User: What chemical problem does this site on a bacterial Rieske domain-containing protein pose for a nanobody?

Target: MDHVKMAHVSEFQEERYKTITLLGRHIGIFRRDDGSFFAVEISCKHQGANLLAGYHGGTIVACPRHYWQYDLESGHCLNHESVPLRHYGVRREGDDILVTITPVD

Starting nanobody: QWQLVESGGGLVQAGGSLRLSCTASGFTFSIYVMGWYRQTAGNEREWVALILTDGGTRYADSVKGRFTISRDNAKNTVYLQMNSLKPEDTAVYYCTAKYFDRALGKAYSYWGQGTPVTVSS

Predicted starting complex, target first:
């Protein structure tokens, strides 16, 4: 599976997340409380709005348009039937954070 | 103040079944999305199942068809029925309660202490 360096662990000292664009897709890289990372789509499956608009932290986000809510860790929509947000693999090489170029789920 | 208490873990042979329970107090159970996660030593935790406030369920692909999540709002309890268990299901299982407060724009997550499950071959 191809990986690309997209972040460095030092970028997550104050903010627990970073947004990237990978092959036209908007992806959030999130640091968990235990120091591990996950990467997930951050475009709402309803109409494509930015799920991190107004984001204050945590693993549940709400789309600003029609309030579709997602659990970022599972990818599932919590209040509507929806395909889940897809995840990208995350690997650390030292302090570099690498992300797969295609979803892994 | 709030509390999530898991029970029902233990040792079981492959092919067997276990039923996990998680009893909640100190918050309004019926408005929380309830879920189960699991973690093996040295690995990141893994999402297993969610049950929504309307009773809708979601499962990780690795457990679909074998695990069933359910909730009883009158007893403030969420359950995980685990059938056809495999050695790779061995983990500490954590109950979660998640809520998004729309007025504050804030997410809340509560986690139990975990209940260990060991599946022997």
């Amino acid at each position: 599976m191809d990986h690309v360096k997209m972040a460095h662990v030092s970028e997550f000292q104050e903010e627990r997340y970073k947004t990237i664009t990978l092959l036209g897709r908007h992806i959030g890289i999130f640091r968990r409380d235990d120091g591990s990372f996950f990467a997930v789509e951050i475009s709402c499956k309803h109409q494509g709005a930015n799920l991190l608009a107004g984001y204050h932290g945590g693993t549940i986000v709400a789309c600003p348009r029609h309030y579709w809510q997602y659990d970022l860790e599972s990818g599932h929509c919590l209040n509507h039937e929806s395909v889940p947000l897809r995840h990208y693999g995350v690997r650390r090489e030292g302090d570099d954070i690498l992300v797969t170029i295609t979803p892994v789920d | 103040q709030w509390q999530l208490v898991e029970s029902g873990g233990g040792l079981v042979q492959a092919g067997g079944s276990l039923r996990l329970s998680c009893t909640a107090s100190g918050f309004t159970f019926s408005i929380y999305v309830m879920g189960w996660y699991r973690q093996t030593a040295g690995n990141e935790r893994e999402w297993v199942a969610l049950i929504l406030t309307d009773g809708g369920t979601r499962y990780a692909d690795s457990v679909k068809g074998r695990f069933t999540i359910s909730r009883d709002n009158a007893k403030n309890t969420v359950y995980l029925q685990m059938n056809s268990l495999k050695p790779e299901d061995t983990a500490v299982y954590y109950c979660t309660a998640k809520y998004f407060d729309r007025a504050l724009g804030k997410a809340y997550s509560y986690w139990g202490q975990g209940t260990p499950v060991t599946v022997s071959s």

Expert: Its strands and loops mix hydrophobic side chains with charged and polar ones, so a binder has to cover the greasy parts while giving any polar group it buries a partner in place of water. The structures and outcomes here are all computed, judged at the predicted interface rather than measured. Numbering is sequential along each chain, not by an antibody scheme.

User: The starting nanobody is our template. Its CDR3 Phe100 rests against target Ile60, Ala62, Tyr67 and Gln69. Briefly: Phe100Leu and binding?

Expert: No predicted effect. Leucine keeps all those partners except Tyr67, suggesting that the aromatic ring is dispensable. The template stays unchanged.

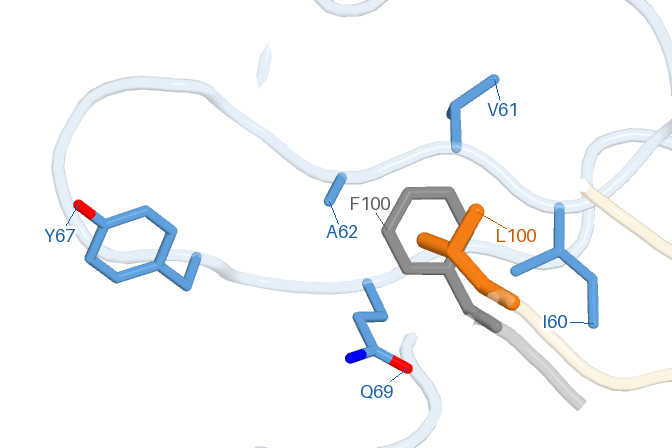
Phe100Leu by target Ile60, Val61, Ala62, Tyr67 and Gln69, with the old side chain gray, the new one orange and target residues blue. Throughout, dashed lines are the polar contacts of just the one model drawn; the text follows the consensus of the predictions, so the two can differ.

User: Ala107 in CDR3 grazes target Gly57, Gly58 and Ile60. Suppose someone swaps in Ala107Thr. Is that an upgrade?

Expert: No, more of a wash in the prediction. Threonine meets target Ile60 and hydrogen-bonds to its backbone. Binder Tyr37 shifts its hydrogen bond from target Asp71 to Glu73, and binder Arg58 gains one to the target's Cys77 backbone. The new bonds may only repay the cost of displacing water. Alanine stays.

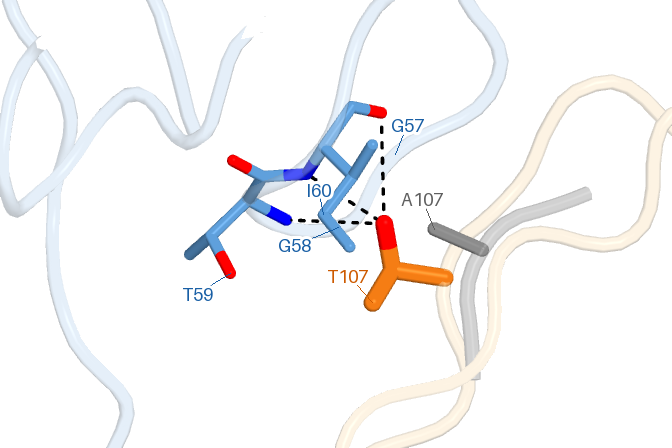
Ala107Thr beside target Gly57, Gly58, Thr59 and Ile60.

User: Ser109 in CDR3 only just reaches target Thr59. Does Ser109Glu reduce binding?

Expert: No, it increases predicted binding. Glutamate lies against Thr59 and hydrogen-bonds to both its side chain and its backbone, probably thanks to its longer reach. Elsewhere, binder Gln39 hydrogen-bonds to target Asp34 and binder Arg45 meets target Arg32, while binder Lys98 loses its salt bridge to target Glu73. This design becomes the template.

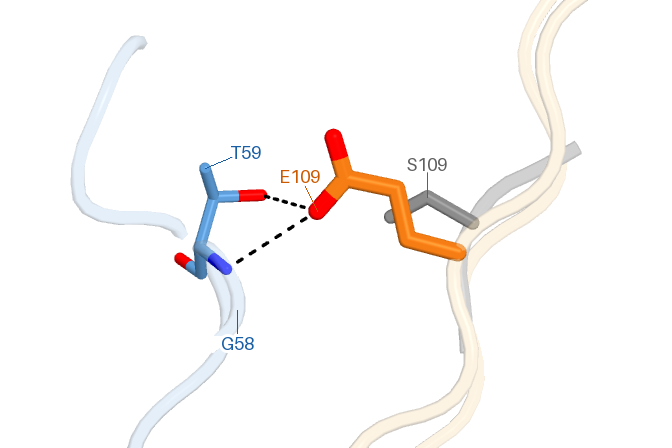
Ser109Glu beside target Gly58 and Thr59.

User: Leu52 in CDR2 touches target Leu78. What is your best estimate: does Leu52Ile strengthen, weaken or preserve binding?

Expert: Preserves it, by this prediction. Isoleucine still touches target Leu78, and binder Leu50 joins it there. An equally sized hydrophobic residue seems to do much the same job, and the template keeps leucine.

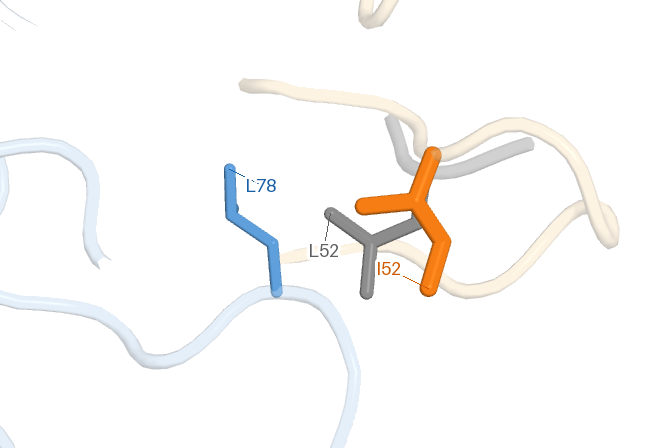
Leu52Ile next to target Leu78.

User: Arg102 in CDR3 lies against target Tyr67. Briefly: Arg102Ser and binding?

Expert: Impairs it, as modelled. Serine makes no lasting contact with the target, probably because it is too short to reach the tyrosine. Arginine stays.

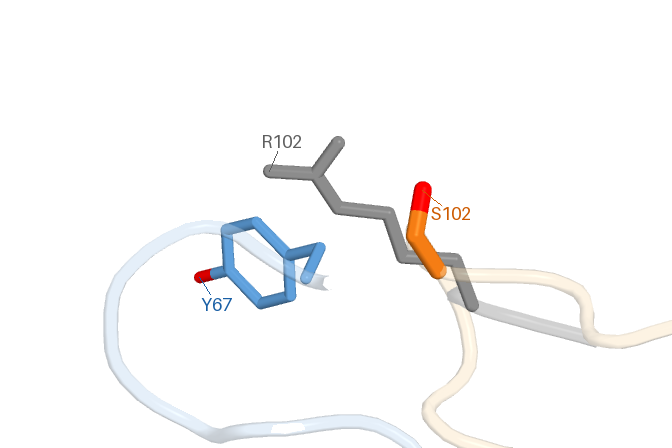
Arg102Ser near target Tyr67.

User: Leu50 in CDR2 sits against target Asp71. Would swapping in Leu50Pro be an upgrade?

Expert: No, a large predicted downgrade, and it is dropped. The nanobody can no longer be placed reliably on the target. Proline restricts the backbone and lacks an amide hydrogen, so it may distort the strand supporting CDR2.

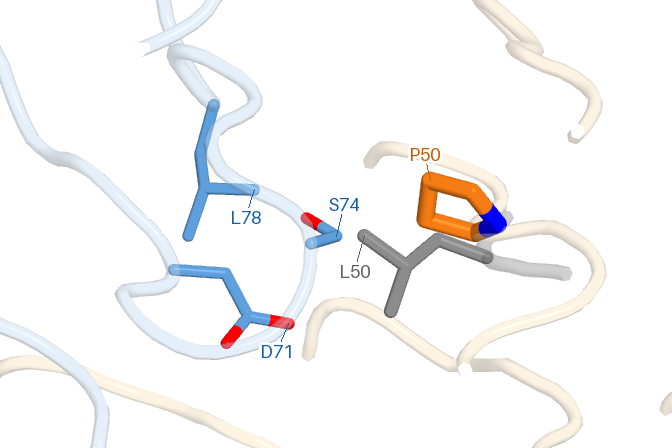
Leu50Pro with target Asp71, Ser74 and Leu78.

User: Back to binder Arg102 and its contact with target Tyr67. Does Arg102Tyr reduce binding?

Expert: Yes, it reduces predicted binding, so arginine remains. Yet the new tyrosine touches target Ala62, Tyr67 and Gln69, and hydrogen-bonds to Gln69, Asn79 and the Tyr67 backbone. These contacts do not explain the loss: a busier interface is not necessarily a better one.

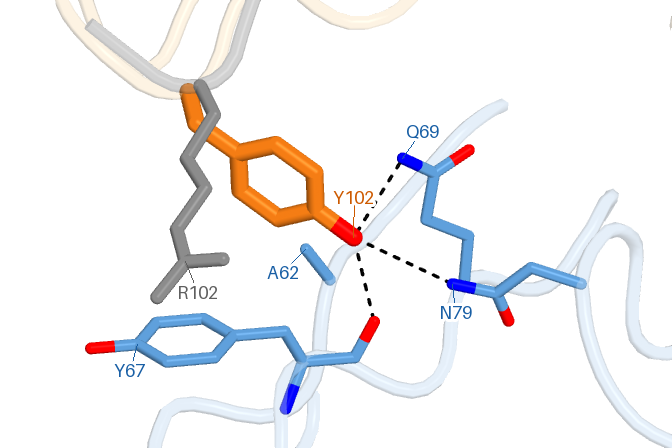
Arg102Tyr among target Ala62, Tyr67, Gln69 and Asn79.

User: Val33 in CDR1 leans on target Leu78. Would you estimate that Val33Gly strengthens, weakens or preserves binding?

Expert: Weakens it greatly, by this prediction, with no dependable bound arrangement. Glycine removes the side chain and frees the backbone, which may unsettle the surrounding loops. Valine is kept.

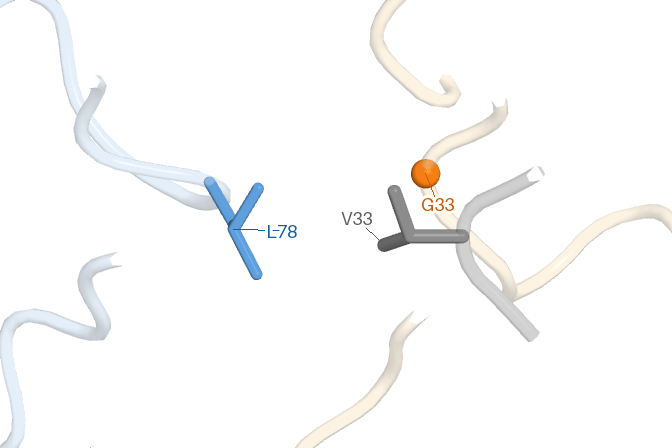
Val33Gly near target Leu78.

User: Take binder Leu52 again, against target Leu78. Briefly: Leu52Asn and binding?

Expert: Impairs it severely in the prediction, leaving the docking uncertain. A polar amide probably sits poorly beside the target's leucine, whose side chain offers no hydrogen bonds. The template is unchanged.

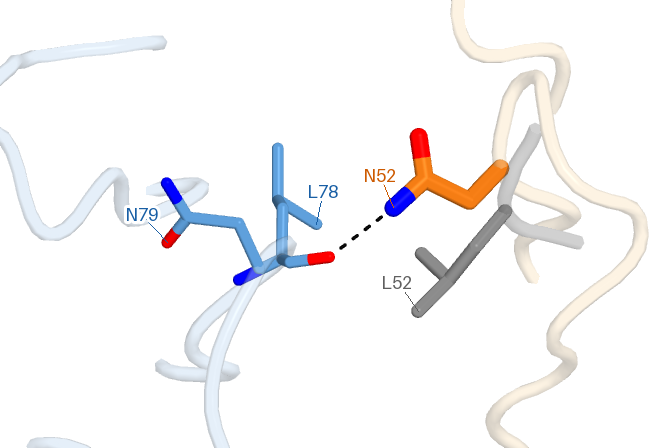
Leu52Asn with target Leu78 and Asn79.

User: Suppose someone puts Leu52Phe at that same contact with target Leu78. An upgrade?

Expert: No, a steep computed downgrade, also dropped. No trustworthy complex emerges. Phenylalanine is hydrophobic, but its ring is probably too bulky for this space.

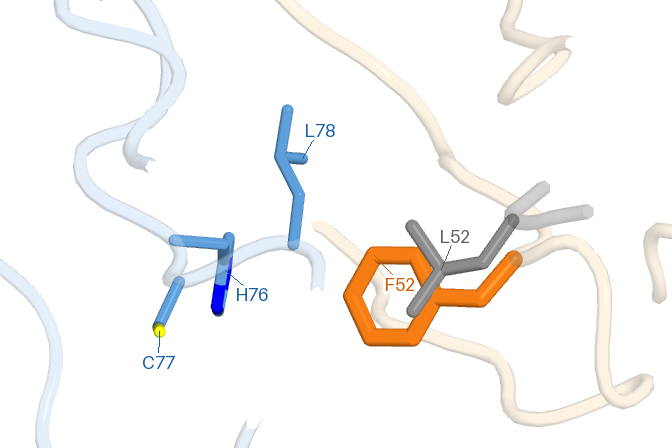
Leu52Phe with target His76, Cys77 and Leu78.

User: Lys98 in CDR3 hydrogen-bonds to target Thr59, touches Ile60 and forms a salt bridge with Asp71. Does Lys98His reduce binding?

Expert: Yes, it sharply reduces predicted binding, and the nanobody's position becomes doubtful. Histidine is shorter and mostly uncharged at neutral pH, so it probably cannot replace the salt bridge. Lysine stays.

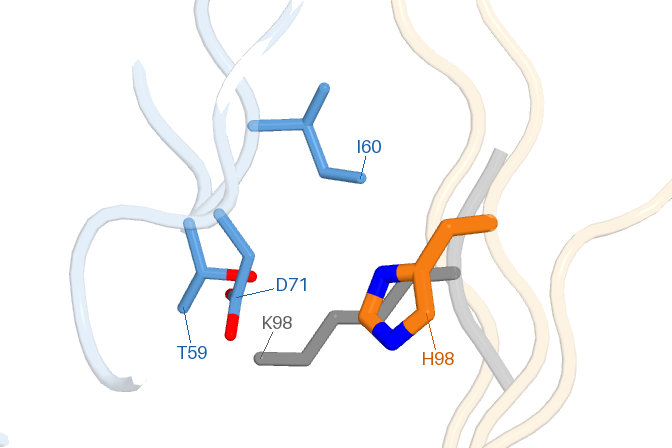
Lys98His with target Thr59, Ile60 and Asp71.

User: For that same lysine, engaging target Thr59, Ile60 and Asp71, what is your best estimate of Lys98Ile: stronger, weaker or preserved binding?

Expert: Far weaker, by this prediction, again without a reliable placement. Isoleucine offers hydrocarbon but neither charge nor a side-chain hydrogen bond, suggesting that packing alone is insufficient. It is not adopted.

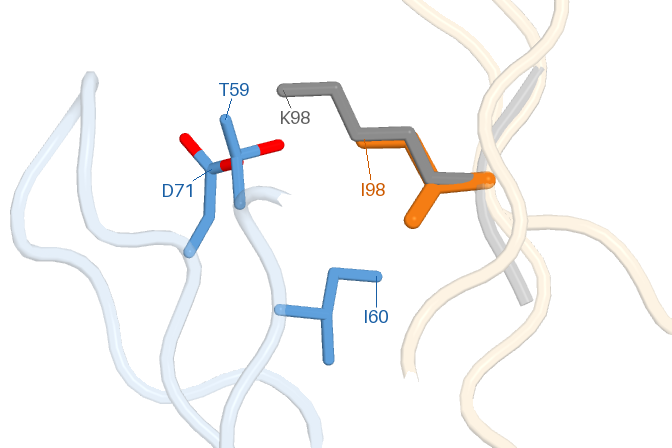
Lys98Ile laid onto the earlier design's pose, with target Thr59, Ile60 and Asp71.

User: In the current template, binder Phe100 touches target Ile60, Ala62 and Gln69. Briefly: Phe100Leu and binding now?

Expert: Improves it, as modelled. Leucine keeps those partners and adds target Val61, while binder Tyr37 gains a hydrogen bond to target Glu73. This substitution is neutral without Ser109Glu, so the glutamate may seat CDR3 in a way that suits a branched side chain. The template now carries Phe100Leu + Ser109Glu.

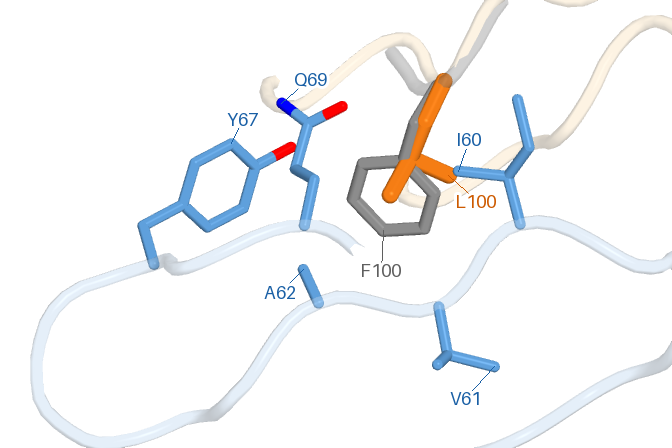
Phe100Leu among target Ile60, Val61, Ala62, Tyr67 and Gln69.

User: Lys106 in CDR3 has no consistent partner on the target. Suppose we swap in Lys106Arg. Is that an upgrade?

Expert: No, a predicted wash. Arginine finds no partner either, so exchanging these positive charges probably changes little at the interface. Lysine remains.

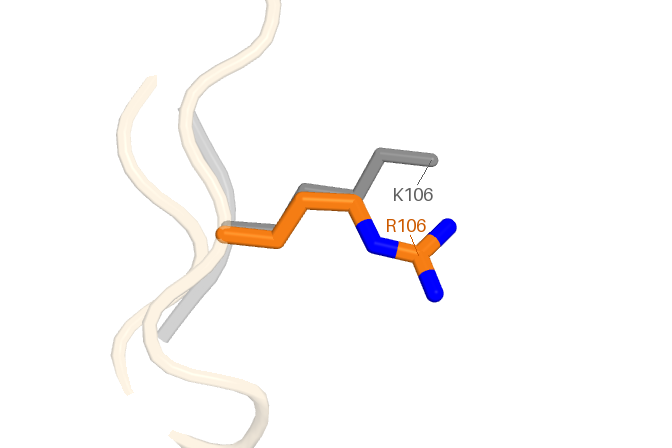
Lys106Arg, with no target residue close enough to draw.

User: Binder Lys98 still engages target Thr59, Ile60 and Asp71. Does Lys98Trp reduce binding?

Expert: Yes, drastically in the prediction, which yields no convincing complex. Bulk may contribute, but histidine, isoleucine and tryptophan all lack lysine's positive charge on a long, flexible chain, the likelier common cause. The template keeps lysine.

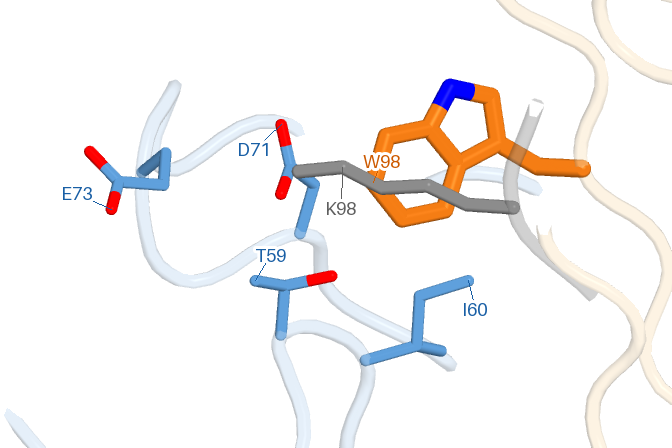
Lys98Trp with target Thr59, Ile60, Asp71 and Glu73.

User: Binder Leu52 still rests on target Leu78. Could you estimate whether Leu52Ala strengthens, weakens or preserves binding?

Expert: Strengthens, by this prediction. Alanine only brushes target Leu78, while binder Leu50 gains contact with that residue and binder Val33 loses it. Binder Arg58 adds a hydrogen bond to the target's Cys77 backbone. A small nonpolar residue may let its neighbors settle against this loop, without asparagine's polarity or phenylalanine's bulk. Leu52Ala joins the template.

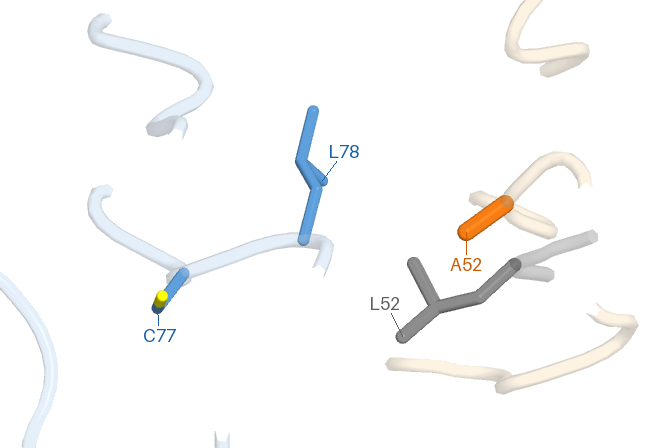
Leu52Ala beside target Cys77 and Leu78.

User: Binder Lys106 now skims target His56. Briefly: Lys106Arg and binding?

Expert: No computed effect. Arginine also just skims the histidine, probably too lightly to matter, and is not carried forward.

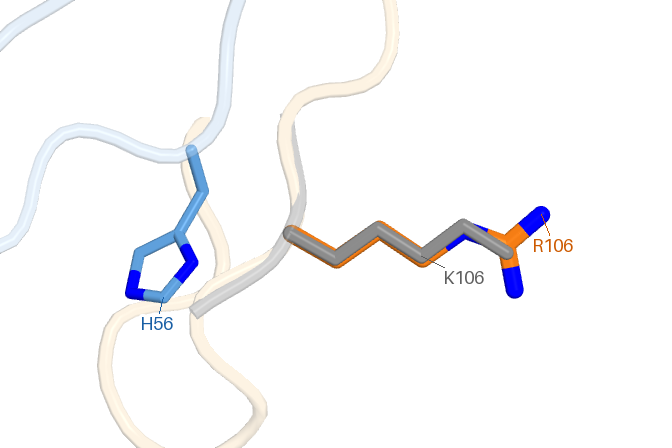
Lys106Arg near target His56.

User: Gly105 in CDR3 hydrogen-bonds through its backbone to target His56. Would Gly105Ala be an upgrade?

Expert: No, more of a wash, as modelled. Alanine rests against the histidine in place of the hydrogen bond, apparently an even trade. Glycine stays.

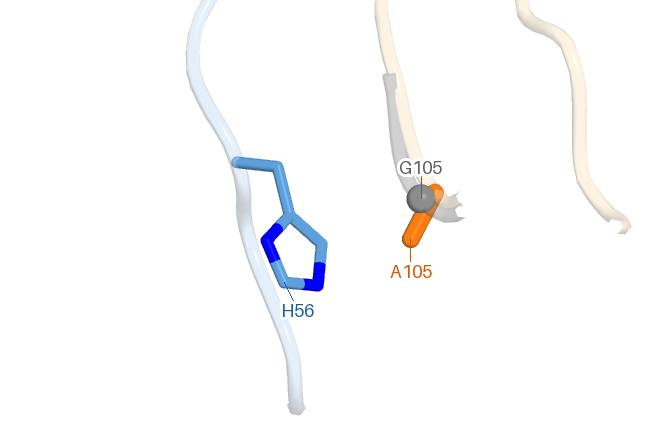
Gly105Ala beside target His56.

User: Which design comes out best overall?

Expert: The one with Leu52Ala + Phe100Leu + Ser109Glu. It is predicted to bind far better than the starting nanobody, and its interface is modelled with confidence.

Final sequence: QWQLVESGGGLVQAGGSLRLSCTASGFTFSIYVMGWYRQTAGNEREWVALIATDGGTRYADSVKGRFTISRDNAKNTVYLQMNSLKPEDTAVYYCTAKYLDRALGKAYEYWGQGTPVTVSS

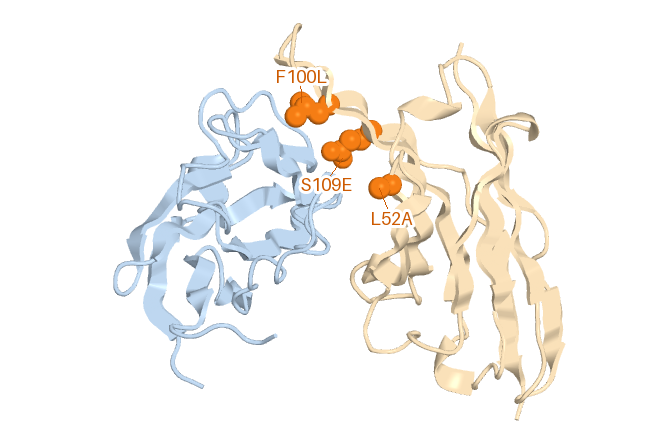
The whole final complex, target pale blue and binder pale orange, with the side chains of Leu52Ala + Phe100Leu + Ser109Glu as orange spheres.

User: So what does this target want from a binder?

Expert: The predictions favor a CDR3 that combines polar anchors with compact hydrophobic packing. That means lysine at binder position 98 for target Asp71 and Thr59, glutamate at 109 to hydrogen-bond with target Thr59, and, with that glutamate present, leucine at 100 against target Ile60 and Val61. At 102, arginine against target Tyr67 fares better than serine or tyrosine.

Around target Leu78, they favor leucine at binder position 50 and a small nonpolar residue at 52. The framework also takes part, though no substitution tests it: binder Tyr37 meets target Glu73, binder Glu44 pairs with target Arg32, and binder Trp47 covers target Ser74 and His76.

On the binder, the predictions argue against replacing Lys98, against proline at 50 or glycine at 33, and against a polar amide or bulky ring at 52. They show little to gain from the conservative substitutions tried at 105 to 107.